Interviewer: The target is an AAA+ ATPase domain-containing protein from Bacteroidales: MAKALSNRNVCDANFKVADFTGEWLATFGKPELRGAWIIFGESGSGKTHFALSLLAYLTQFVDKAAYDTIEQGLSLSFKNSWLDANMAEVGNKVVVYSKEQIPALRERLRKRKSPQVVVIDSITALVGFTRSTFASLMDEFPDKLFIFIAHEENGKPYPAVARHVRKLAEVKIRVEGFKAYPTTRFATAEGGGEEFVIWPEGAAKYYAQIIDKETNQ

The starting design is a 68-residue minibinder: MTPEERLAEKLDRPEYLMLPRVFLEFLRAQVEFFQAEARTAGGEERAQALRFIAANREMIAEVERELA

Predicted structure:
Amino acid sequence: MAKALSNRNVCDANFKVADFTGEWLATFGKPELRGAWIIFGESGSGKTHFALSLLAYLTQFVDKAAYDTIEQGLSLSFKNSWLDANMAEVGNKVVVYSKEQIPALRERLRKRKSPQVVVIDSITALVGFTRSTFASLMDEFPDKLFIFIAHEENGKPYPAVARHVRKLAEVKIRVEGFKAYPTTRFATAEGGGEEFVIWPEGAAKYYAQIIDKETNQ
Amino acid sequence: MTPEERLAEKLDRPEYLMLPRVFLEFLRAQVEFFQAEARTAGGEERAQALRFIAANREMIAEVERELA
């Protein structure tokens, strides 16, 4: 009797739901911070800025997070994205890896006090990343959150393994025109599924130009 | 408008030049972090920590040139 799980005890046991607020709640709902999420979009759409802003926000829920800048490396382009995302305020909670591939990343993640959230920017820059590699990574670290960044071709993640990750991801974010468009499994009565405006002025310009093209055709 | 100009507007900071100093502090903290890692690591893990230190130091030099 004392060991039987009540409905309330099941709801409390091992559920690590992040109590998102504000626009983060409106977009994501109240997510579990484990498994796989994907952010995809075209170059210049705002996806790196969004990923860094999201990671900064997540530091209030975890002790350590990592950003693996594989495609850009530690570059002036990365510096600009880092500054744009207000990463200066996260202190030592975020570590940035430059061009770390999955095998070495796994060794690092096996350590005590390793990052609980890892952004992988991007899938295209990973050597030998297959469906099997993805499945193995998720199986080895079931209590970590991996946020994959992918390029977009024809409205879909690129390459094929990124489309596979999207199918399995519990949060899917398409970035276009400096706005993030979510599909989330974690929507609640309080929020989830609303678009996120990454850069208001840029989004206004982008969508005004699209409206003009559509009305002129 | 350049990316730098957009960043200045978005951050509403009148002293745009202070942002590179904040990034320098971050990079220096990164060097310290990976130095500690390299002291206890071996093999490929140590080699990667050393590469990260080099990457951070290269970026420090670049930002310091911008501030000169």
């Amino acid at each position: 009797m004392a060991k039987a799980l009540s409905n309330r005890n099941v709801c409390d046991a091992n559920f690590k739901v992040a109590d998102f607020t504000g626009e983060w709640l409106a977009t994501f709902g109240k997510p579990e911070l484990r498994g796989a999420w994907i952010i995809f979009g075209e170059s210049g759409s705002g996806k790196t800025h969004f990923a860094l802003s999201l990671l900064a926000y997540l530091t209030q829920f975890v002790d350590k997070a990592a950003y693996d800048t594989i495609e850009q490396g530690l570059s002036l382009s990365f510096k600009n994205s880092w500054l744009d995302a207000n990463m200066a305020e996260v202190g030592n909670k975020v570590v940035v890896y430059s061009k770390e591939q999955i095998p070495a990343l796994r060794e690092r993640l096996r350590k005590r006090k390793s990052p609980q959230v890892v952004v992988i920017d991007s899938i295209t820059a990973l050597v030998g990343f297959t469906r099997s590699t993805f499945a193995s990574l998720m199986d080895e670290f079931p209590d970590k959150l991996f946020i994959f960044i992918a390029h977009e071709e024809n409205g879909k993640p690129y390459p094929a393994v990124a489309r596979h990750v999207r199918k399995l991801a519990e949060v899917k974010i398409r970035v276009e025109g400096f706005k993030a468009y979510p599909t989330t499994r974690f929507a609640t009565a309080e929020g989830g599924g609303e678009e996120f405006v990454i850069w208001p002025e840029g989004a206004a310009k982008y969508y005004a130009q699209i409206i003009d093209k559509e009305t002129n055709q | 408008m350049t990316p730098e100009e957009r960043l200045a507007e978005k951050l509403d900071r009148p002293e745009y030049l202070m942002l590179p100093r904040v990034f320098l502090e971050f990079l220096r903290a990164q060097v310290e972090f990976f130095q500690a890692e390299a002291r206890t690591a071996g093999g490929e893990e140590r080699a990667q920590a050393l590469r990260f230190i080099a990457a951070n130091r290269e970026m420090i030099a670049e930002v310091e040139r911008e501030l000169a």

How does it sit?

Designer: The structures and binding changes here are all computed predictions, not laboratory measurements. The binder's second helix lays phenylalanines against the target's Trp82 and its strand from Val95 to Tyr97. The third helix reaches from target Leu74 to Lys111, and the first rests on target Leu83 and Asp84.

Interviewer: What happens with L7F+F34L+M59E?

Designer: Binder Leu7 touches target Leu83 and Asp84, Phe34 meets target Val95 and Tyr97, and Met59 covers target Leu74, Ser75 and Leu76. The variant scores below the start. It has no reliable placement, and the substitutions' effects cannot be separated.

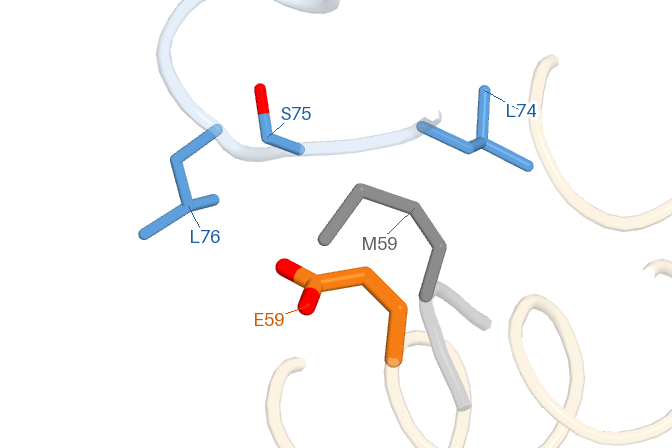
M59E overlaid on the earlier pose near target Leu74, Ser75 and Leu76, with the old side chain gray, the new one orange and target residues blue. Here and below, any dashes link polar atoms that lie close in one sampled model; the description keeps to bonds found in a majority of the models.

Interviewer: And F26P?

Designer: Binder Phe26 lies against target Trp82 and Val96. With proline, the design is expected to be a weaker binder. Its pose is uncertain, but proline probably both removes aromatic packing and distorts the helix.

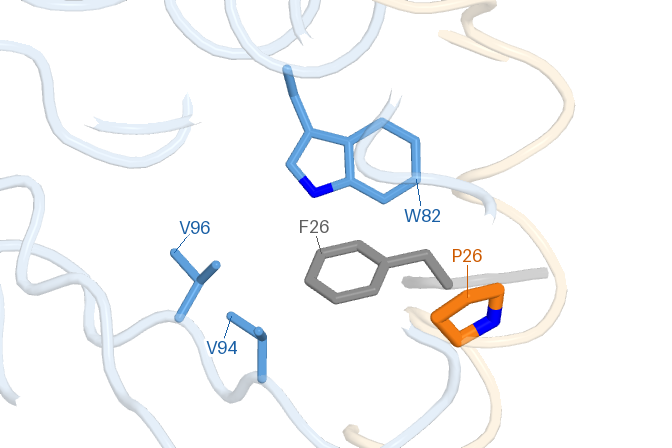
F26P overlaid on the earlier pose beside target Trp82, Val94 and Val96.

Interviewer: What about L11Y+M18R+F52N?

Designer: Binder Leu11 grazes target Asn86, Met18 has no stable partner, and Phe52 touches target Tyr97, Ser98, Glu100 and Arg108. This step scores far above the start and becomes the parent sequence, the base for further substitutions. Binder Asn52 hydrogen-bonds to the target's Ser98 backbone and Glu100, while Tyr11 and Arg18 make no lasting contact. A small amide plausibly suits this polar patch, though its contribution is not isolated.

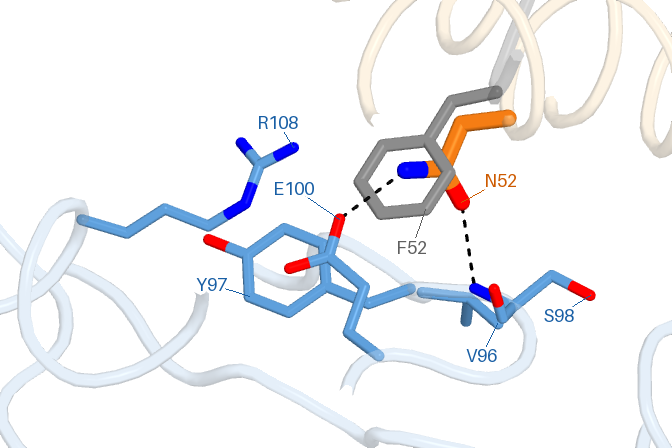
F52N among target Tyr97, Ser98, Glu100 and Arg108.

Interviewer: How does F23I+Q30F+A49D fare?

Designer: Binder Phe23 rests on target Lys79 and Trp82, and Ala49 has no regular contact. Binder Gln30 touches target Val96 and hydrogen-bonds to its backbone. The result is expected to be a much weaker binder than the parent sequence. No dependable pose emerges, but losing an aromatic ring at 23 and a bonding amide at 30 could both matter.

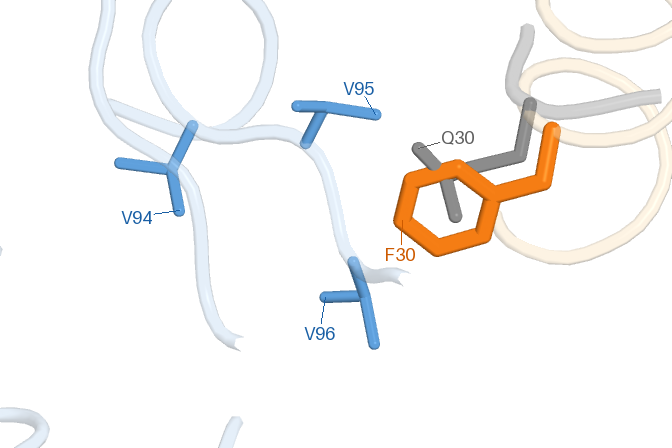
Q30F beside target Val94, Val95 and Val96.

Interviewer: And M59D+E66K?

Designer: Binder Met59 here contacts target Ser75 and Lys79, and binder Glu66 forms a salt bridge with that lysine. The pair scores far below the parent sequence. Its placement is unresolved, though Lys66 may repel the target lysine, and aspartate may fit poorly into methionine's partly nonpolar site.

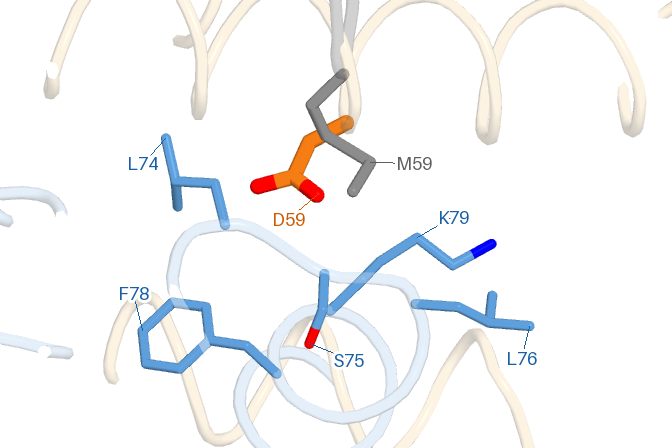
M59D overlaid on the earlier pose near target Leu74, Ser75, Leu76 and Lys79.

Interviewer: What does Y11L+F34L+N52D do?

Designer: Binder Tyr11 lacks a stable contact, Phe34 sits on target Val95 and Tyr97, and Asn52 bonds to target Ser98 and Glu100. A much weaker binder is expected. Without a trustworthy pose, I can only infer that Asp52 repels target Glu100 and that leucine covers the strand less well.

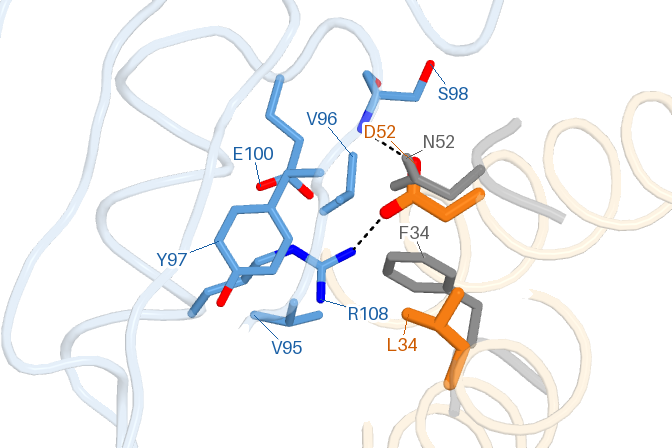
N52D and F34L near target Val95, Tyr97, Ser98 and Glu100.

Interviewer: How about T2N+L27I?

Designer: Binder Thr2 makes no consistent contact, and Leu27 just brushes target Leu74. This variant scores above the parent sequence and replaces it. Asn2 remains unengaged and Ile27 brushes the same leucine, so the contacts do not explain the gain.

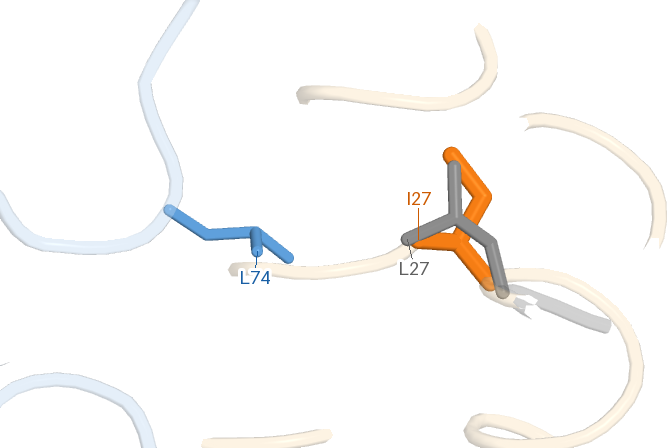
L27I beside target Leu74.

Interviewer: And Q30V+Q48R?

Designer: Binder Gln30 bonds to the target's Val96 backbone, and Gln48 leans on target Ala104. Together the substitutions score far below the parent sequence. The pose is unreliable, but valine's side chain cannot make that bond, and arginine may be awkward beside target Ala104.

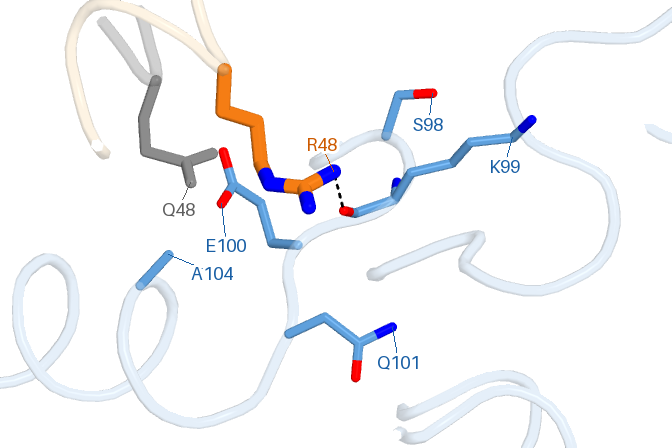
Q48R near target Lys99, Glu100, Gln101 and Ala104.

Interviewer: What comes of M59I?

Designer: Binder Met59 lies across target Leu74, Ser75 and Leu76. The isoleucine variant is expected to be a far weaker binder. It touches the same residues, and binder Arg13 even gains a salt bridge to target Glu89, so the contacts leave the drop unexplained. Branching near the backbone may fit this helical site badly.

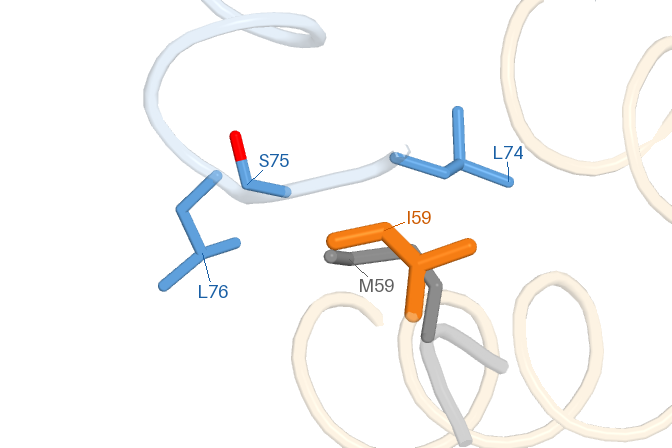
M59I against target Leu74, Ser75 and Leu76.

Interviewer: Where does R18L+Q30E+N52D land?

Designer: Binder Arg18 has no fixed partner, while Gln30 bonds to target Val96 and Asn52 to target Ser98 and Glu100. This step scores far below the parent sequence, with no convincing placement. Turning both amides into acids removes their hydrogen-bond donors, which probably matters opposite backbone carbonyls and a glutamate.

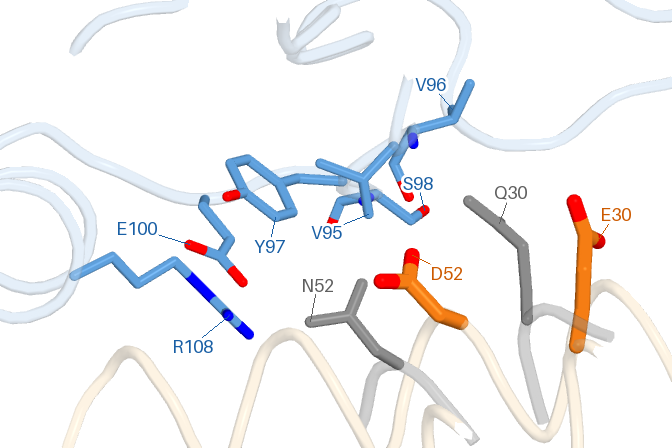
Q30E and N52D overlaid on the earlier pose near target Val96, Ser98 and Glu100.

Interviewer: And F34L by itself?

Designer: Binder Phe34 presses against target Val95 and Tyr97. With leucine there, the design is expected to be a much weaker binder. Its pose is uncertain, but the site seems to need the broad ring. This substitution may also have contributed to the earlier losses that included it.

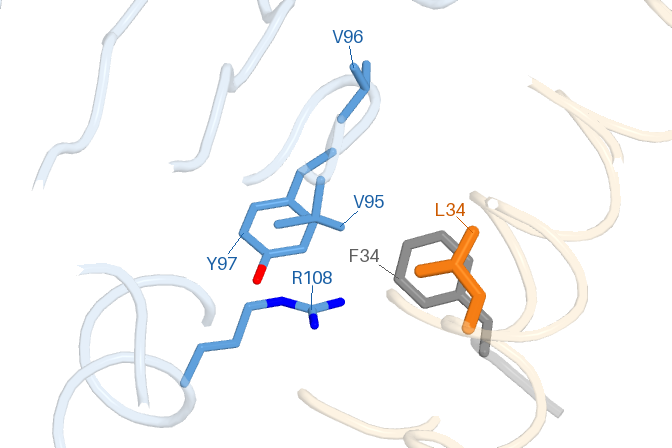
F34L beside target Val95, Val96, Tyr97 and Arg108.

Interviewer: What about P20L?

Designer: Binder Pro20 has no persistent contact with the target. The substitution scores above the parent sequence and is carried forward. Leu20 only skims target Lys79 and Leu83, but binder Met1, Pro3 and Arg6 now meet target Trp199, Asn80 and Asp84, respectively. Removing proline may relax the second helix and let the first settle closer.

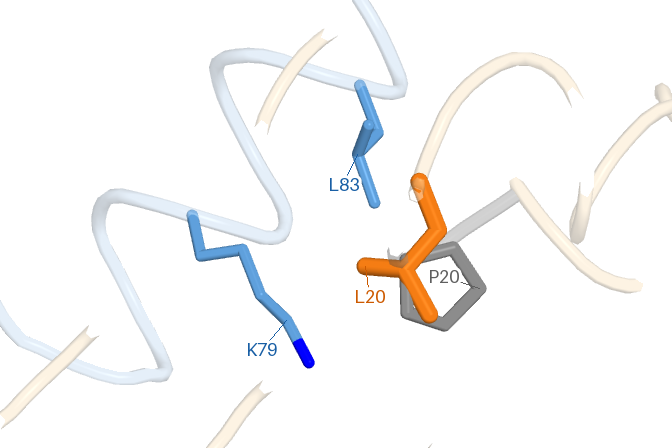
P20L near target Lys79 and Leu83.

Interviewer: How does Y11L+M59A compare?

Designer: Binder Tyr11 lightly touches target Leu83, Asp84 and Asn86, and Met59 spans target Leu74, Ser75, Leu76 and Lys79. The pair scores about level with the parent sequence, which stays. Leu11 grazes target Leu83 and Ala59 keeps only target Leu74. Elsewhere, contacts are traded: binder Lys10 gains target Trp199, for example, while Phe26 loses target Val94. Methionine's full reach appears dispensable in this setting.

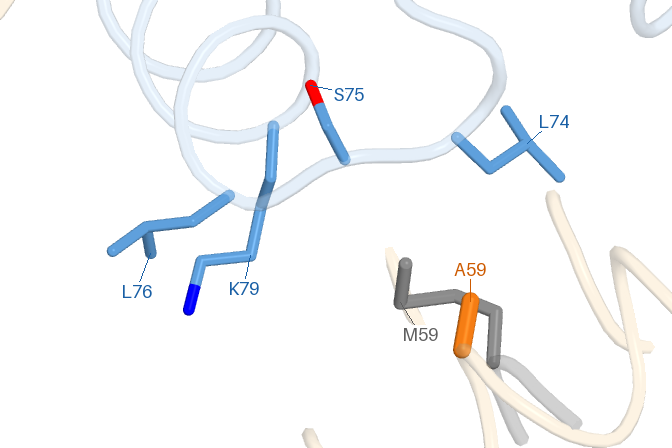
M59A beside target Leu74, Ser75, Leu76 and Lys79.

Interviewer: And Q30I?

Designer: Binder Gln30 still lies against target Val96 and bonds to its backbone. This variant is expected to be a weaker binder. Ile30 touches target Val95 instead, and binder Met59 loses target Leu76. Nonpolar packing apparently fails to replace the hydrogen bond, consistent with the other variants at 30.

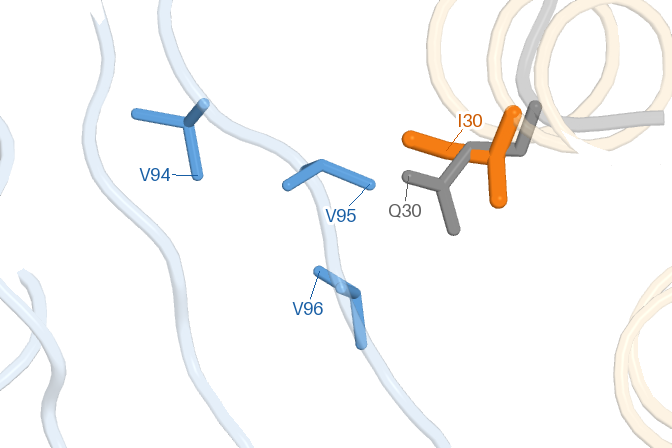
Q30I against target Val94, Val95 and Val96.

Interviewer: What happens with E4M+L7S+F33L?

Designer: Binder Glu4 grazes target Asn80, Leu7 contacts target Asn80, Leu83 and Asp84, and Phe33 rests on target Val95. Predicted binding is essentially unchanged, so the parent sequence stays. Met4 reaches target Leu76, Ser7 hydrogen-bonds to the target's Asn80 backbone and Asp84, and Leu33 keeps target Val95. Losses nearby, including binder Lys10's salt bridge to target Asp84, may offset the new contacts.

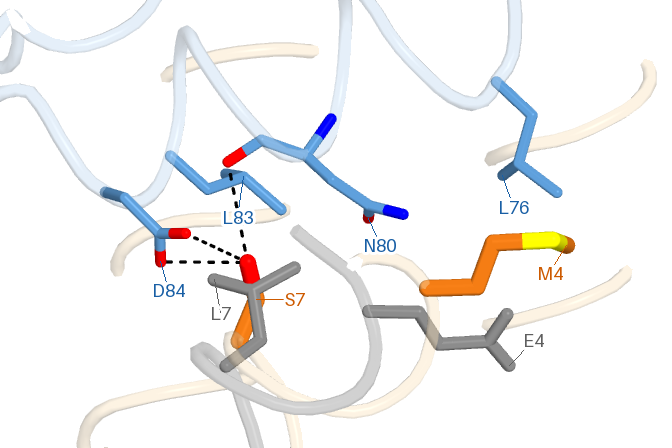
L7S and E4M near target Leu76, Asn80, Leu83 and Asp84.

Interviewer: Which design ranks highest overall?

Designer: The one carrying T2N+L11Y+M18R+P20L+L27I+F52N, which has a confidently predicted interface and is expected to be a much stronger binder than the start: MNPEERLAEKYDRPEYLRLLRVFLEFIRAQVEFFQAEARTAGGEERAQALRNIAANREMIAEVERELA

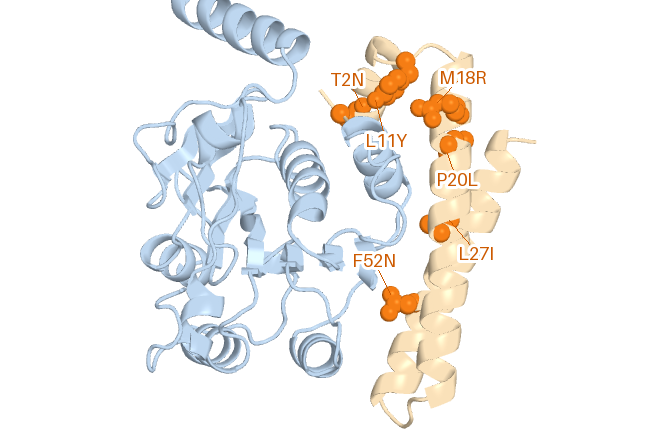
The whole final complex, with the target pale blue, the binder pale orange and side chains that differ from the start as orange spheres.

Interviewer: So what does this target want from a binder?

Designer: The predictions favor aromatic packing alongside hydrogen bonds to the target's strand. Binder Phe23 and Phe26 cover target Trp82, and Phe34 covers target Val95 and Tyr97. Leucine is a poor replacement at 34, though it is tolerated at 33 in one combination. Neutral amides are favored at binder positions 30 and 52, where they bond to the backbone of target Val96 and Ser98. Around this core, binder Glu37, Glu45 and Glu66 pair with target Arg108, Lys111 and Lys79, although no step isolates those bridges.

Binder position 59 suits methionine and appears to tolerate alanine, while positions 4, 7 and 11 look more permissive. The predictions disfavor isoleucine at 30 or 59 and proline at 20 or 26. On the less direct evidence of combined substitutions, they also disfavor acids at 30, 52 and 59.